# Substitutions in a nanobody against a DUF3572 domain

The nanobody covered a mostly helical surface of a DUF3572 domain-containing protein from Hyphomicrobiales. This surface comprised a nonpolar patch, a glutamate, an arginine and a short loop between helices.

Target sequence: MKDITRPTSRTAGATKSTPDAETLAVSALSFIASDPVLMPRFLAMSGIEASDIRRAAAEPGFLAGVLNFLLAHEPSLMAFCEATGSDPAQVGRAAQMLPGGDGSFDRST

Starting nanobody: EVQLQESGGGLVQAGGSLRLSCAASGRTGLIGFMGWFRQAPGKEREFVAEIIGFLNETYYADSVKGRFTISRDNAKNTVYLQMNSLKPEDTAVYYCAADLLSSGSTEYWGQGTQVTVSS

Predicted starting complex, target first:
């Protein structure tokens, strides 16, 4: 972490991260972590050992992975959306905008 | 960008208590881990205590277990270190640290606060 620069968008002067998407993803993480059924399932599906959660949580794609876990499990997605006043389309968009704020690559290649 | 500000350090006699505070400001929404490290003169910085915010779980170095307690004020992005039964070997500069989620190991440090325990 020698150079924590805000990546300046070449085209947009707005924030380089997506604060609403990040906020939603952190809320989703808290929702999963507080549930004794969802948390173990999330770790298992993501291949994360409980003892490795600190390192895994730092990975650039971690928060998108949290949202994708909910998107793959409709009952959990709907429960999350009800609890937070969001809707599934909002969660889907947030997942696409995360992993380092590179949502301008709509087809990532 | 996150800024961390420690407070609460000072001089205290052995057996006494101090409470350190660390307030996070700026873009704090991605903070997943906050904790305390310390560095005594001529020694390497060492881990003291940590709280994992989304799990509300705490971890301690063996040397401080039972004497120190880390806690968090969820509403204010502030963590506290209650230090009881202080010993001269606890004398150090105490640093607050925060690690961000999903950031490739981006971490922030405060400037430190001096704790001096006299015998």
């Amino acid at each position: 972490m020698k150079d924590i620069t805000r990546p300046t968008s070449r085209t947009a002067g707005a924030t380089k991260s997506t604060p609403d998407a990040e906020t939603l993803a952190v809320s989703a993480l808290s929702f999963i972590a507080s549930d004794p059924v969802l948390m173990p399932r999330f770790l298992a599906m993501s291949g994360i050992e409980a003892s490795d959660i600190r390192r895994a949580a730092a990975e650039p794609g971690f928060l998108a992975g949290v949202l994708n876990f909910l998107l793959a499990h409709e009952p959990s997605l709907m429960a999350f959306c009800e609890a937070t006043g969001s809707d599934p389309a909002q969660v889907g968009r947030a997942a696409q905008m995360l992993p380092g704020g590179d949502g301008s690559f709509d087809r990532s290649t | 960008e996150v800024q961390l500000q420690e407070s609460g350090g000072g001089l205290v006699q052995a057996g006494g208590s101090l409470r350190l505070s660390c307030a996070a400001s700026g873009r704090t929404g991605l903070i997943g881990f906050m904790g305390w490290f310390r560095q005594a003169p001529g020694k390497e910085r060492e881990f003291v205590a940590e709280i994992i915010g989304f799990l509300n779980e705490t971890y301690y170095a063996d040397s401080v277990k039972g004497r120190f307690t880390i806690s968090r004020d969820n509403a204010k992005n502030t963590v506290y270190l209650q230090m009881n039964s202080l010993k001269p070997e606890d004398t150090a500069v105490y640093y607050c640290a925060a690690d961000l989620l999903s950031s490739g190991s981006t971490e922030y440090w405060g400037q430190g606060t001096q704790v001096t325990v006299s015998s």

Residues are numbered sequentially along each chain, without an antibody numbering scheme. All structures were computed, and the effect of each substitution was judged from the predicted interface rather than measured.

In the starting model, binder Arg27 in CDR1 formed a salt bridge with target Glu22, while binder Glu50 and Asp99 paired with target Arg54. CDR2 and CDR3 covered the nonpolar patch, and CDR3 also hydrogen-bonded to the backbone around the target loop. Each mutant was made from, and compared with, the best design at that point, called the parent.

## 1. F33L+L101M

According to the structural model, F33L+L101M decreased binding to the target. Binder Phe33 had rested against target Arg54 and Ala57, but the smaller leucine reached only Arg54. In CDR3, Met101 kept the contacts with target Leu29 and Leu63 and added Phe62. Lost packing or methionine's greater flexibility may have outweighed that gain.

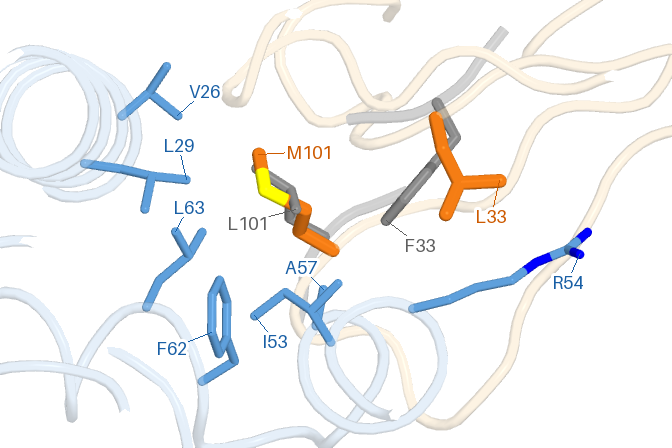
F33L+L101M near target Leu29, Arg54, Ala57 and Phe62, with old side chains in gray, new ones in orange and target residues in blue. The close-ups each come from a single predicted structure, whose polar contacts are dashed; some don't hold up in repeat predictions, and the text doesn't count them.

## 2. L30A+L55Q

The L30A+L55Q mutant showed poorer predicted binding. Like the leucines they replaced, Ala30 in CDR1 touched target Glu22 and Gln55 in CDR2 touched target Met39. Both offered less nonpolar surface, which may have made the same contacts less favorable.

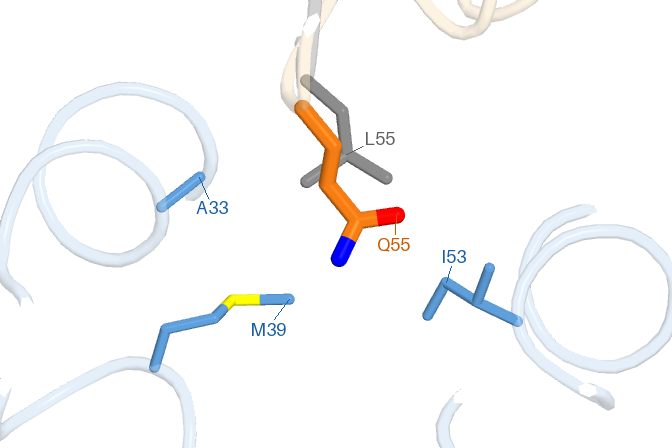
L55Q beside target Ala33, Met39 and Ile53.

## 3. G29S+L30F

Once G29S+L30F was introduced, the nanobody became a weaker binder in the model. CDR1 position 29 only grazed target Val26 as either glycine or serine. Binder Phe30 kept the contact with target Glu22 and extended to Val26, so the contacts did not explain the decline.

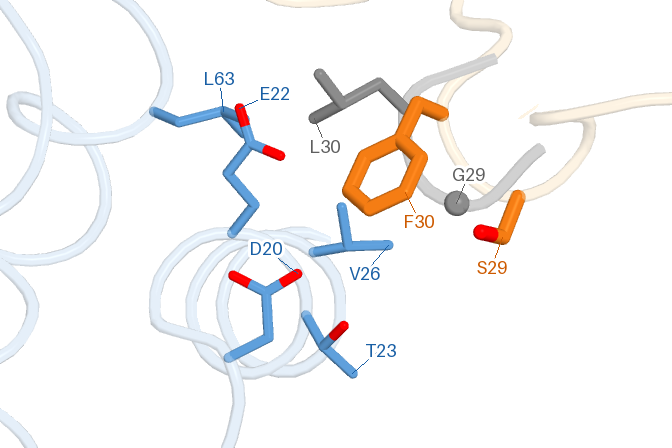
G29S+L30F near target Glu22, Thr23 and Val26.

## 4. E50D+G104F

The model indicated that E50D+G104F greatly decreased binding. In the parent, Glu50 in CDR2 had paired with target Arg54, and Gly104 in CDR3 had shared a backbone hydrogen bond with target Ala58. The mutant could not be placed reliably. Aspartate preserved the charge, whereas a bulky ring replacing glycine may have distorted CDR3, although the effects were not separated.

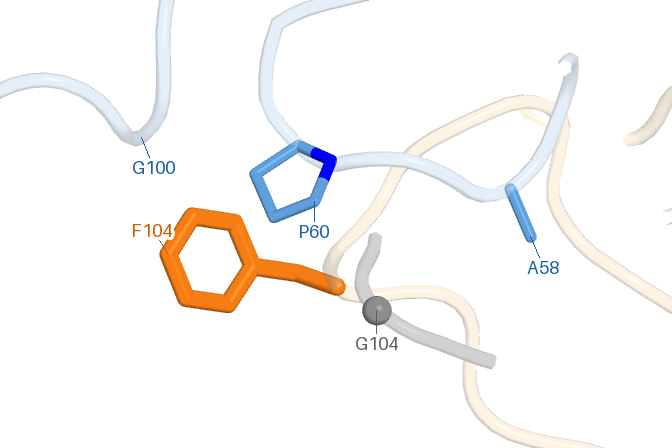
G104F laid onto the parent's pose, near target Ala58 and Pro60.

## 5. R27P+F54T

The R27P+F54T mutant showed far poorer predicted binding, and its position on the target was uncertain. Proline removed the charge that had paired binder Arg27 with target Glu22. A small, polar threonine replaced the CDR2 ring that had lain against target Leu29 and Ile53. Either loss could have mattered.

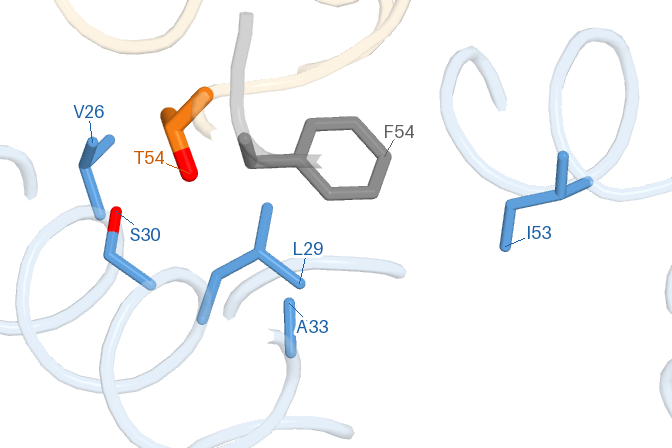
F54T superimposed on the parent's pose, near target Leu29, Ala33 and Ile53.

## 6. G29S+L55P

With G29S+L55P in place, the nanobody was predicted to bind more weakly. Binder residue 29 still brushed target Val26, and Pro55 met target Met39 as leucine had. Proline may have constrained CDR2 unfavorably, but the contacts gave no clear cause.

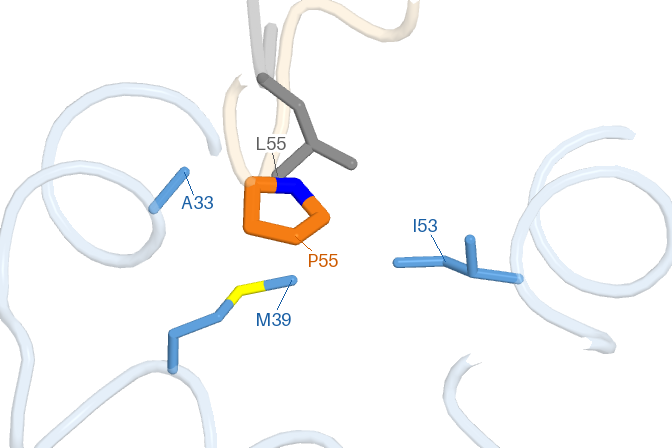
L55P beside target Ala33, Met39 and Ile53.

## 7. L101S+S102R

According to the model, L101S+S102R sharply decreased binding, leaving no dependable pose. Binder Leu101 had packed against target Leu29 and Leu63. Its neighbor Ser102 had hydrogen-bonded to the backbone of target Ala57, Glu59, Pro60, Phe62 and Leu63. Arginine was probably too large for that niche, and serine at 101 too small and polar for the nonpolar patch.

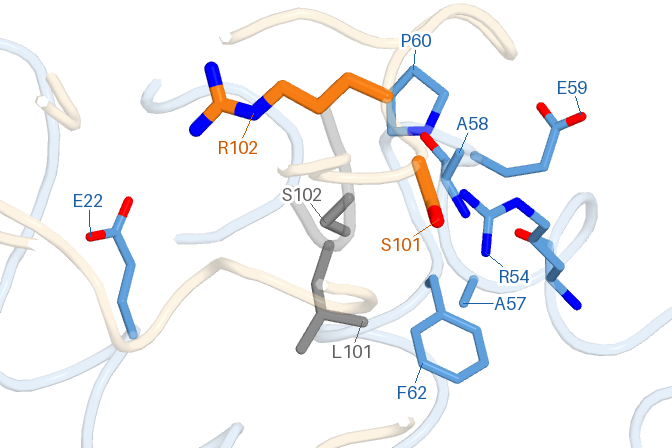
L101S+S102R laid onto the parent's pose, near target Ala57, Glu59, Pro60 and Phe62.

## 8. G29F+G53V

The G29F+G53V mutant showed better predicted binding and became the parent. Where binder Gly29 had only skimmed target Val26, phenylalanine lay against target Glu22 and Thr23. CDR2 position 53 made no consistent contact before or after. The added CDR1 packing was a plausible cause, though valine could have helped by shaping CDR2.

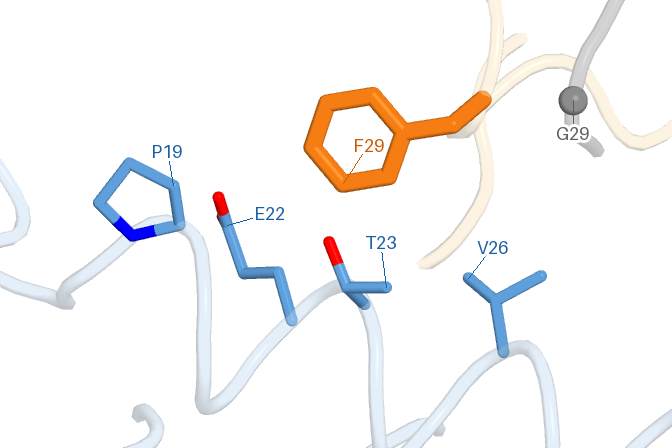
G29F near target Pro19, Glu22, Thr23 and Val26.

## 9. L100H+L101G

Once L100H+L101G was introduced, the nanobody became a much weaker binder in the model and had no well-defined placement. Binder Leu100 had made only marginal contact with target Ala57 and Ala58, whereas Leu101 had covered target Leu29, Phe62 and Leu63. As in mutant 7, losing that hydrophobic side chain probably contributed, but it was not tested alone.

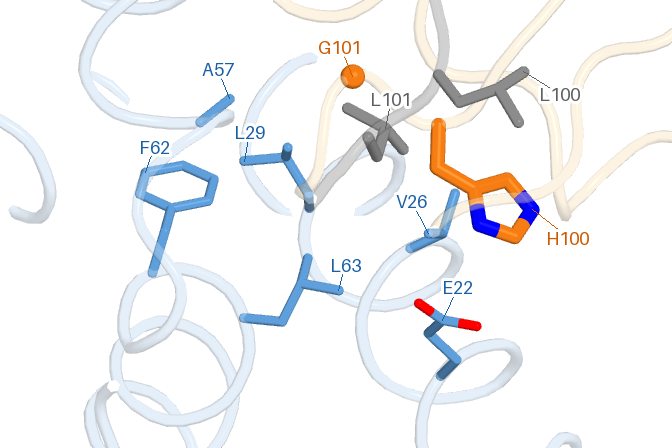
L100H+L101G near target Leu29, Ala57, Phe62 and Leu63.

## 10. F54K+T106D

By the model's estimate, F54K+T106D greatly reduced binding, and no reliable complex emerged. Lysine put a charge where binder Phe54 had met target Leu29 and Ile53, a likely mismatch with these nonpolar residues. Thr106 in CDR3 had lacked a persistent contact, although aspartate could have acted indirectly.

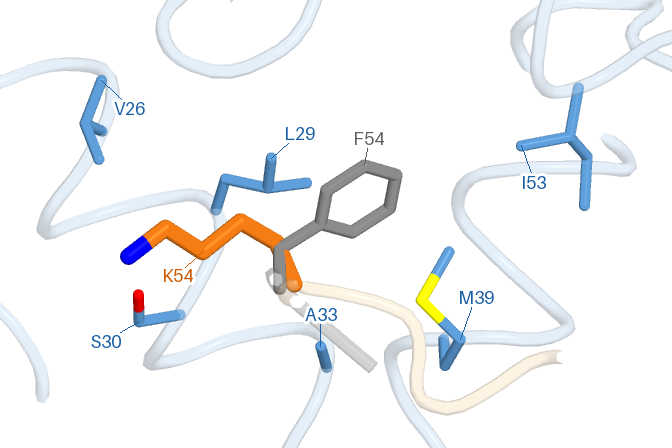
F54K near target Leu29, Met39 and Ile53.

## 11. F33I+F54Y

The F33I+F54Y mutant showed much poorer computed binding and could not be positioned with confidence. Isoleucine removed the binder ring that had contacted target Arg54 and Ala57. Tyrosine kept the ring that had faced target Leu29 and Ile53, but added a hydroxyl that may have been costly to bury.

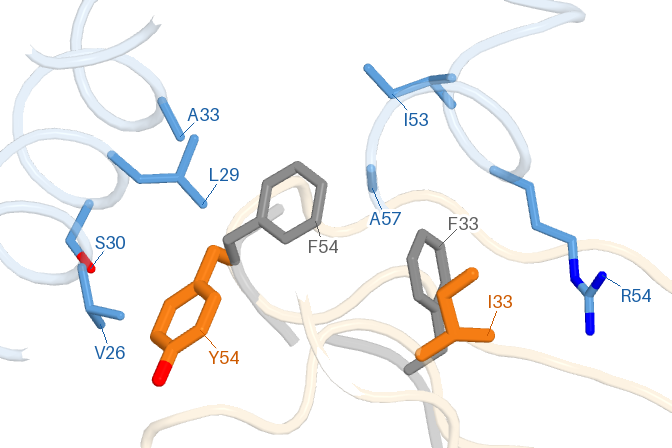
F33I+F54Y near target Leu29, Ile53, Arg54 and Ala57.

## 12. F54L+L100N

After F54L+L100N was introduced, the nanobody was predicted to bind far more weakly, with an uncertain pose. Leucine kept binder position 54 nonpolar but may not have matched the ring's fit against target Leu29 and Ile53. Binder Leu100 had scarcely reached target Ala57 and Ala58, so any effect of asparagine may have come through the shape of CDR3.

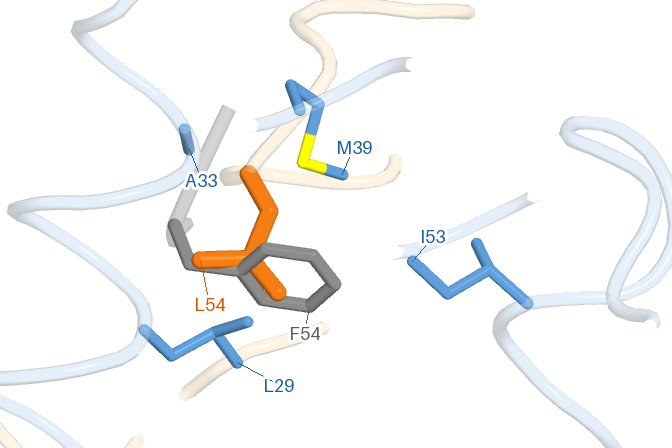
F54L beside target Leu29, Ala33, Met39 and Ile53.

## 13. R27P+S103E

According to the structural model, R27P+S103E decreased binding. Binder position 27 lost its salt bridge to target Glu22. In CDR3, Glu103 kept serine's backbone hydrogen bond to target Ala58 but brought a negative charge near Glu22. These electrostatic changes probably outweighed a new contact between binder Leu55 and target Ala33.

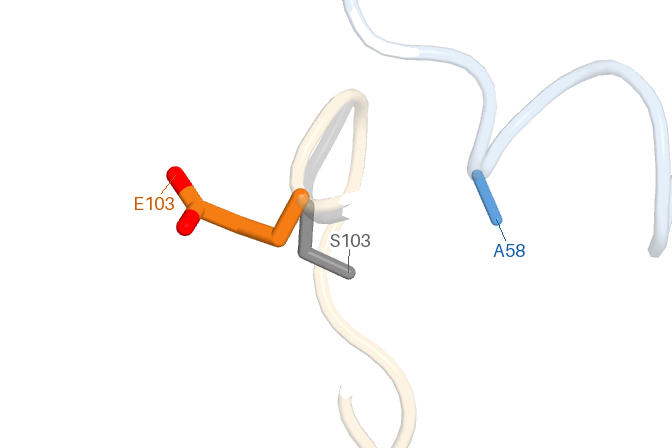
S103E beside target Ala58.

## 14. F29L+E50G

The F29L+E50G mutant showed better predicted binding and was carried forward. Binder residue 29 shifted from target Glu22 and Thr23 to Thr23 and Val26. Gly50 gave up the salt bridge to target Arg54, but binder Glu107 formed one instead, and binder Ile52 packed against the same arginine. Target Ala57 lost contact with binder Phe33 and gained it with Leu101. Removing Glu50 may have let the arginine settle more favorably, although neither substitution was isolated.

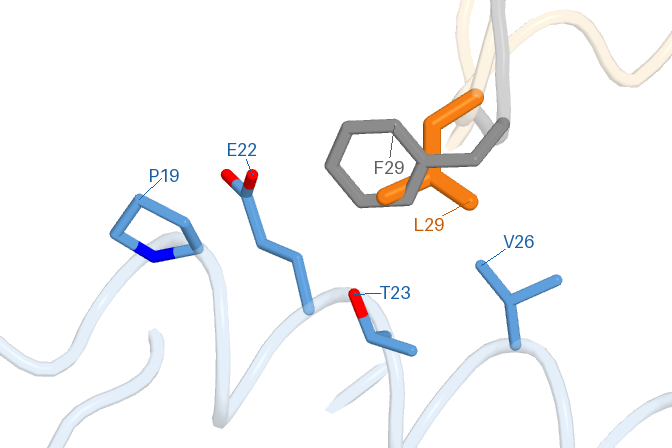
F29L near target Glu22, Thr23 and Val26.

## 15. L29F+S103G

Once L29F+S103G was introduced, the nanobody became a tighter binder in the model and replaced the parent. The restored Phe29 contacted target Glu22 and Val26, where leucine had met Thr23 and Val26. Binder Gly103 retained the backbone hydrogen bond to target Ala58, while binder Leu101 lost contact with target Ala57. The larger ring or an easier CDR3 turn at glycine could have explained the gain.

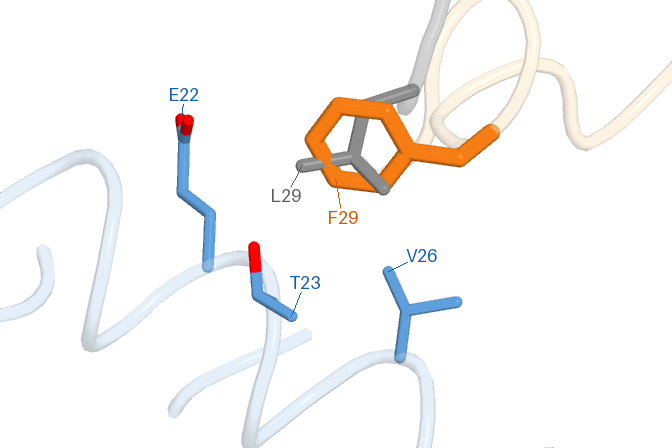
L29F beside target Glu22, Thr23 and Val26.

## 16. F33L+G104S

The model indicated that F33L+G104S greatly decreased binding. Binder residue 33 still touched target Arg54, and residue 104 kept its backbone hydrogen bond to target Ala58. However, binder Asp99 lost its salt bridge to target Arg54, and binder Ile52 no longer met target Ile53, suggesting a wider disturbance. Both positions had also been altered in earlier unfavorable mutants, always alongside another change.

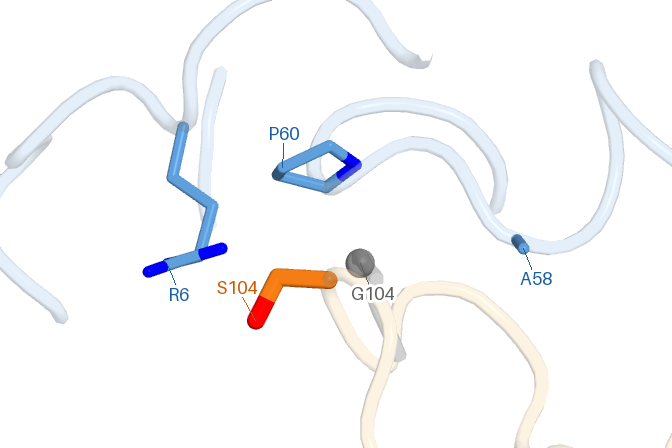
G104S near target Arg6, Ala58 and Pro60.

## 17. F54R+Y59G

The F54R+Y59G mutant showed poorer predicted binding, and the parent was retained. Binder Phe54 had covered target Leu29, Ile53 and Ala57; arginine instead lay against target Val26 and hydrogen-bonded to Ser30. In CDR2, Gly59 lost tyrosine's faint contact with target Ala50. The new hydrogen bond apparently did not compensate for the lost packing.

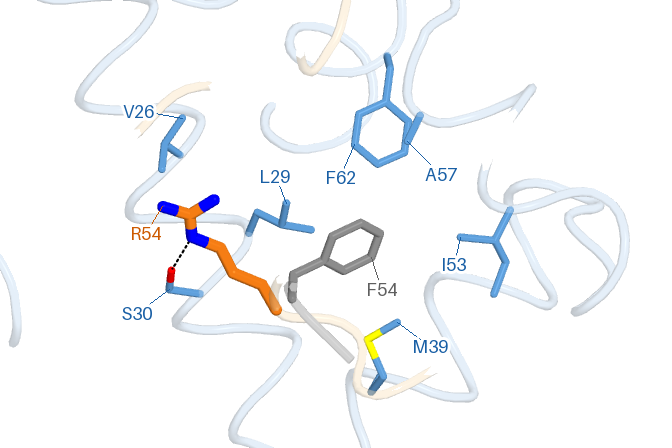
F54R near target Val26, Leu29, Ser30 and Ile53.

## Final design and target preferences

The best design was mutant 15, which differed from the start by G29F+E50G+G53V+S103G. It was predicted to bind far better than the starting nanobody, and its interface was modelled with confidence.

Final nanobody: EVQLQESGGGLVQAGGSLRLSCAASGRTFLIGFMGWFRQAPGKEREFVAGIIVFLNETYYADSVKGRFTISRDNAKNTVYLQMNSLKPEDTAVYYCAADLLSGGSTEYWGQGTQVTVSS

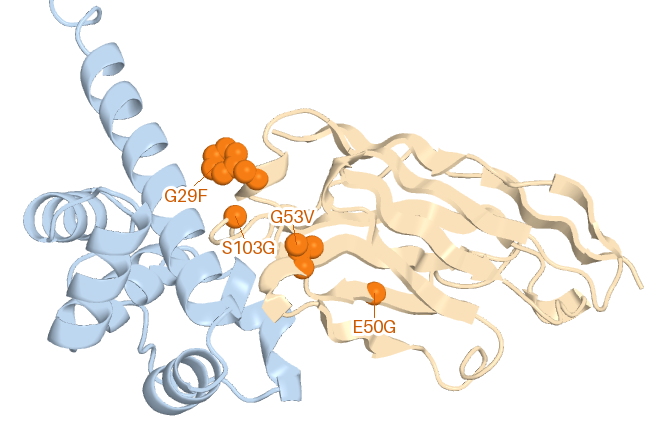
The final complex, with the target in pale blue, the binder in pale orange and side chains that differ from the start as orange spheres.

The predictions favored a hydrophobic center, with binder Phe54 against target Leu29, Ile53 and Ala57, binder Leu101 against target Leu29, Phe62 and Leu63, and binder Leu55 against target Met39 and Ile53. Along the target loop, they favored small CDR3 residues, Ser102, Gly103 and Gly104, that could hydrogen-bond to its backbone. Both charged target residues were best served by opposite charges together with packing: Glu22 by binder Arg27, Phe29 and Leu30, and Arg54 by binder Asp99, Glu107, Phe33 and Ile52. An acidic residue at binder position 50 was dispensable.

Because substitutions came in pairs, preferences at single positions remained inferences. The predictions disfavored binders that replaced Phe54 or Phe33, even conservatively, changed the leucines at 30, 55 or 101, enlarged Ser102 or Gly104, or removed the positive charge facing target Glu22.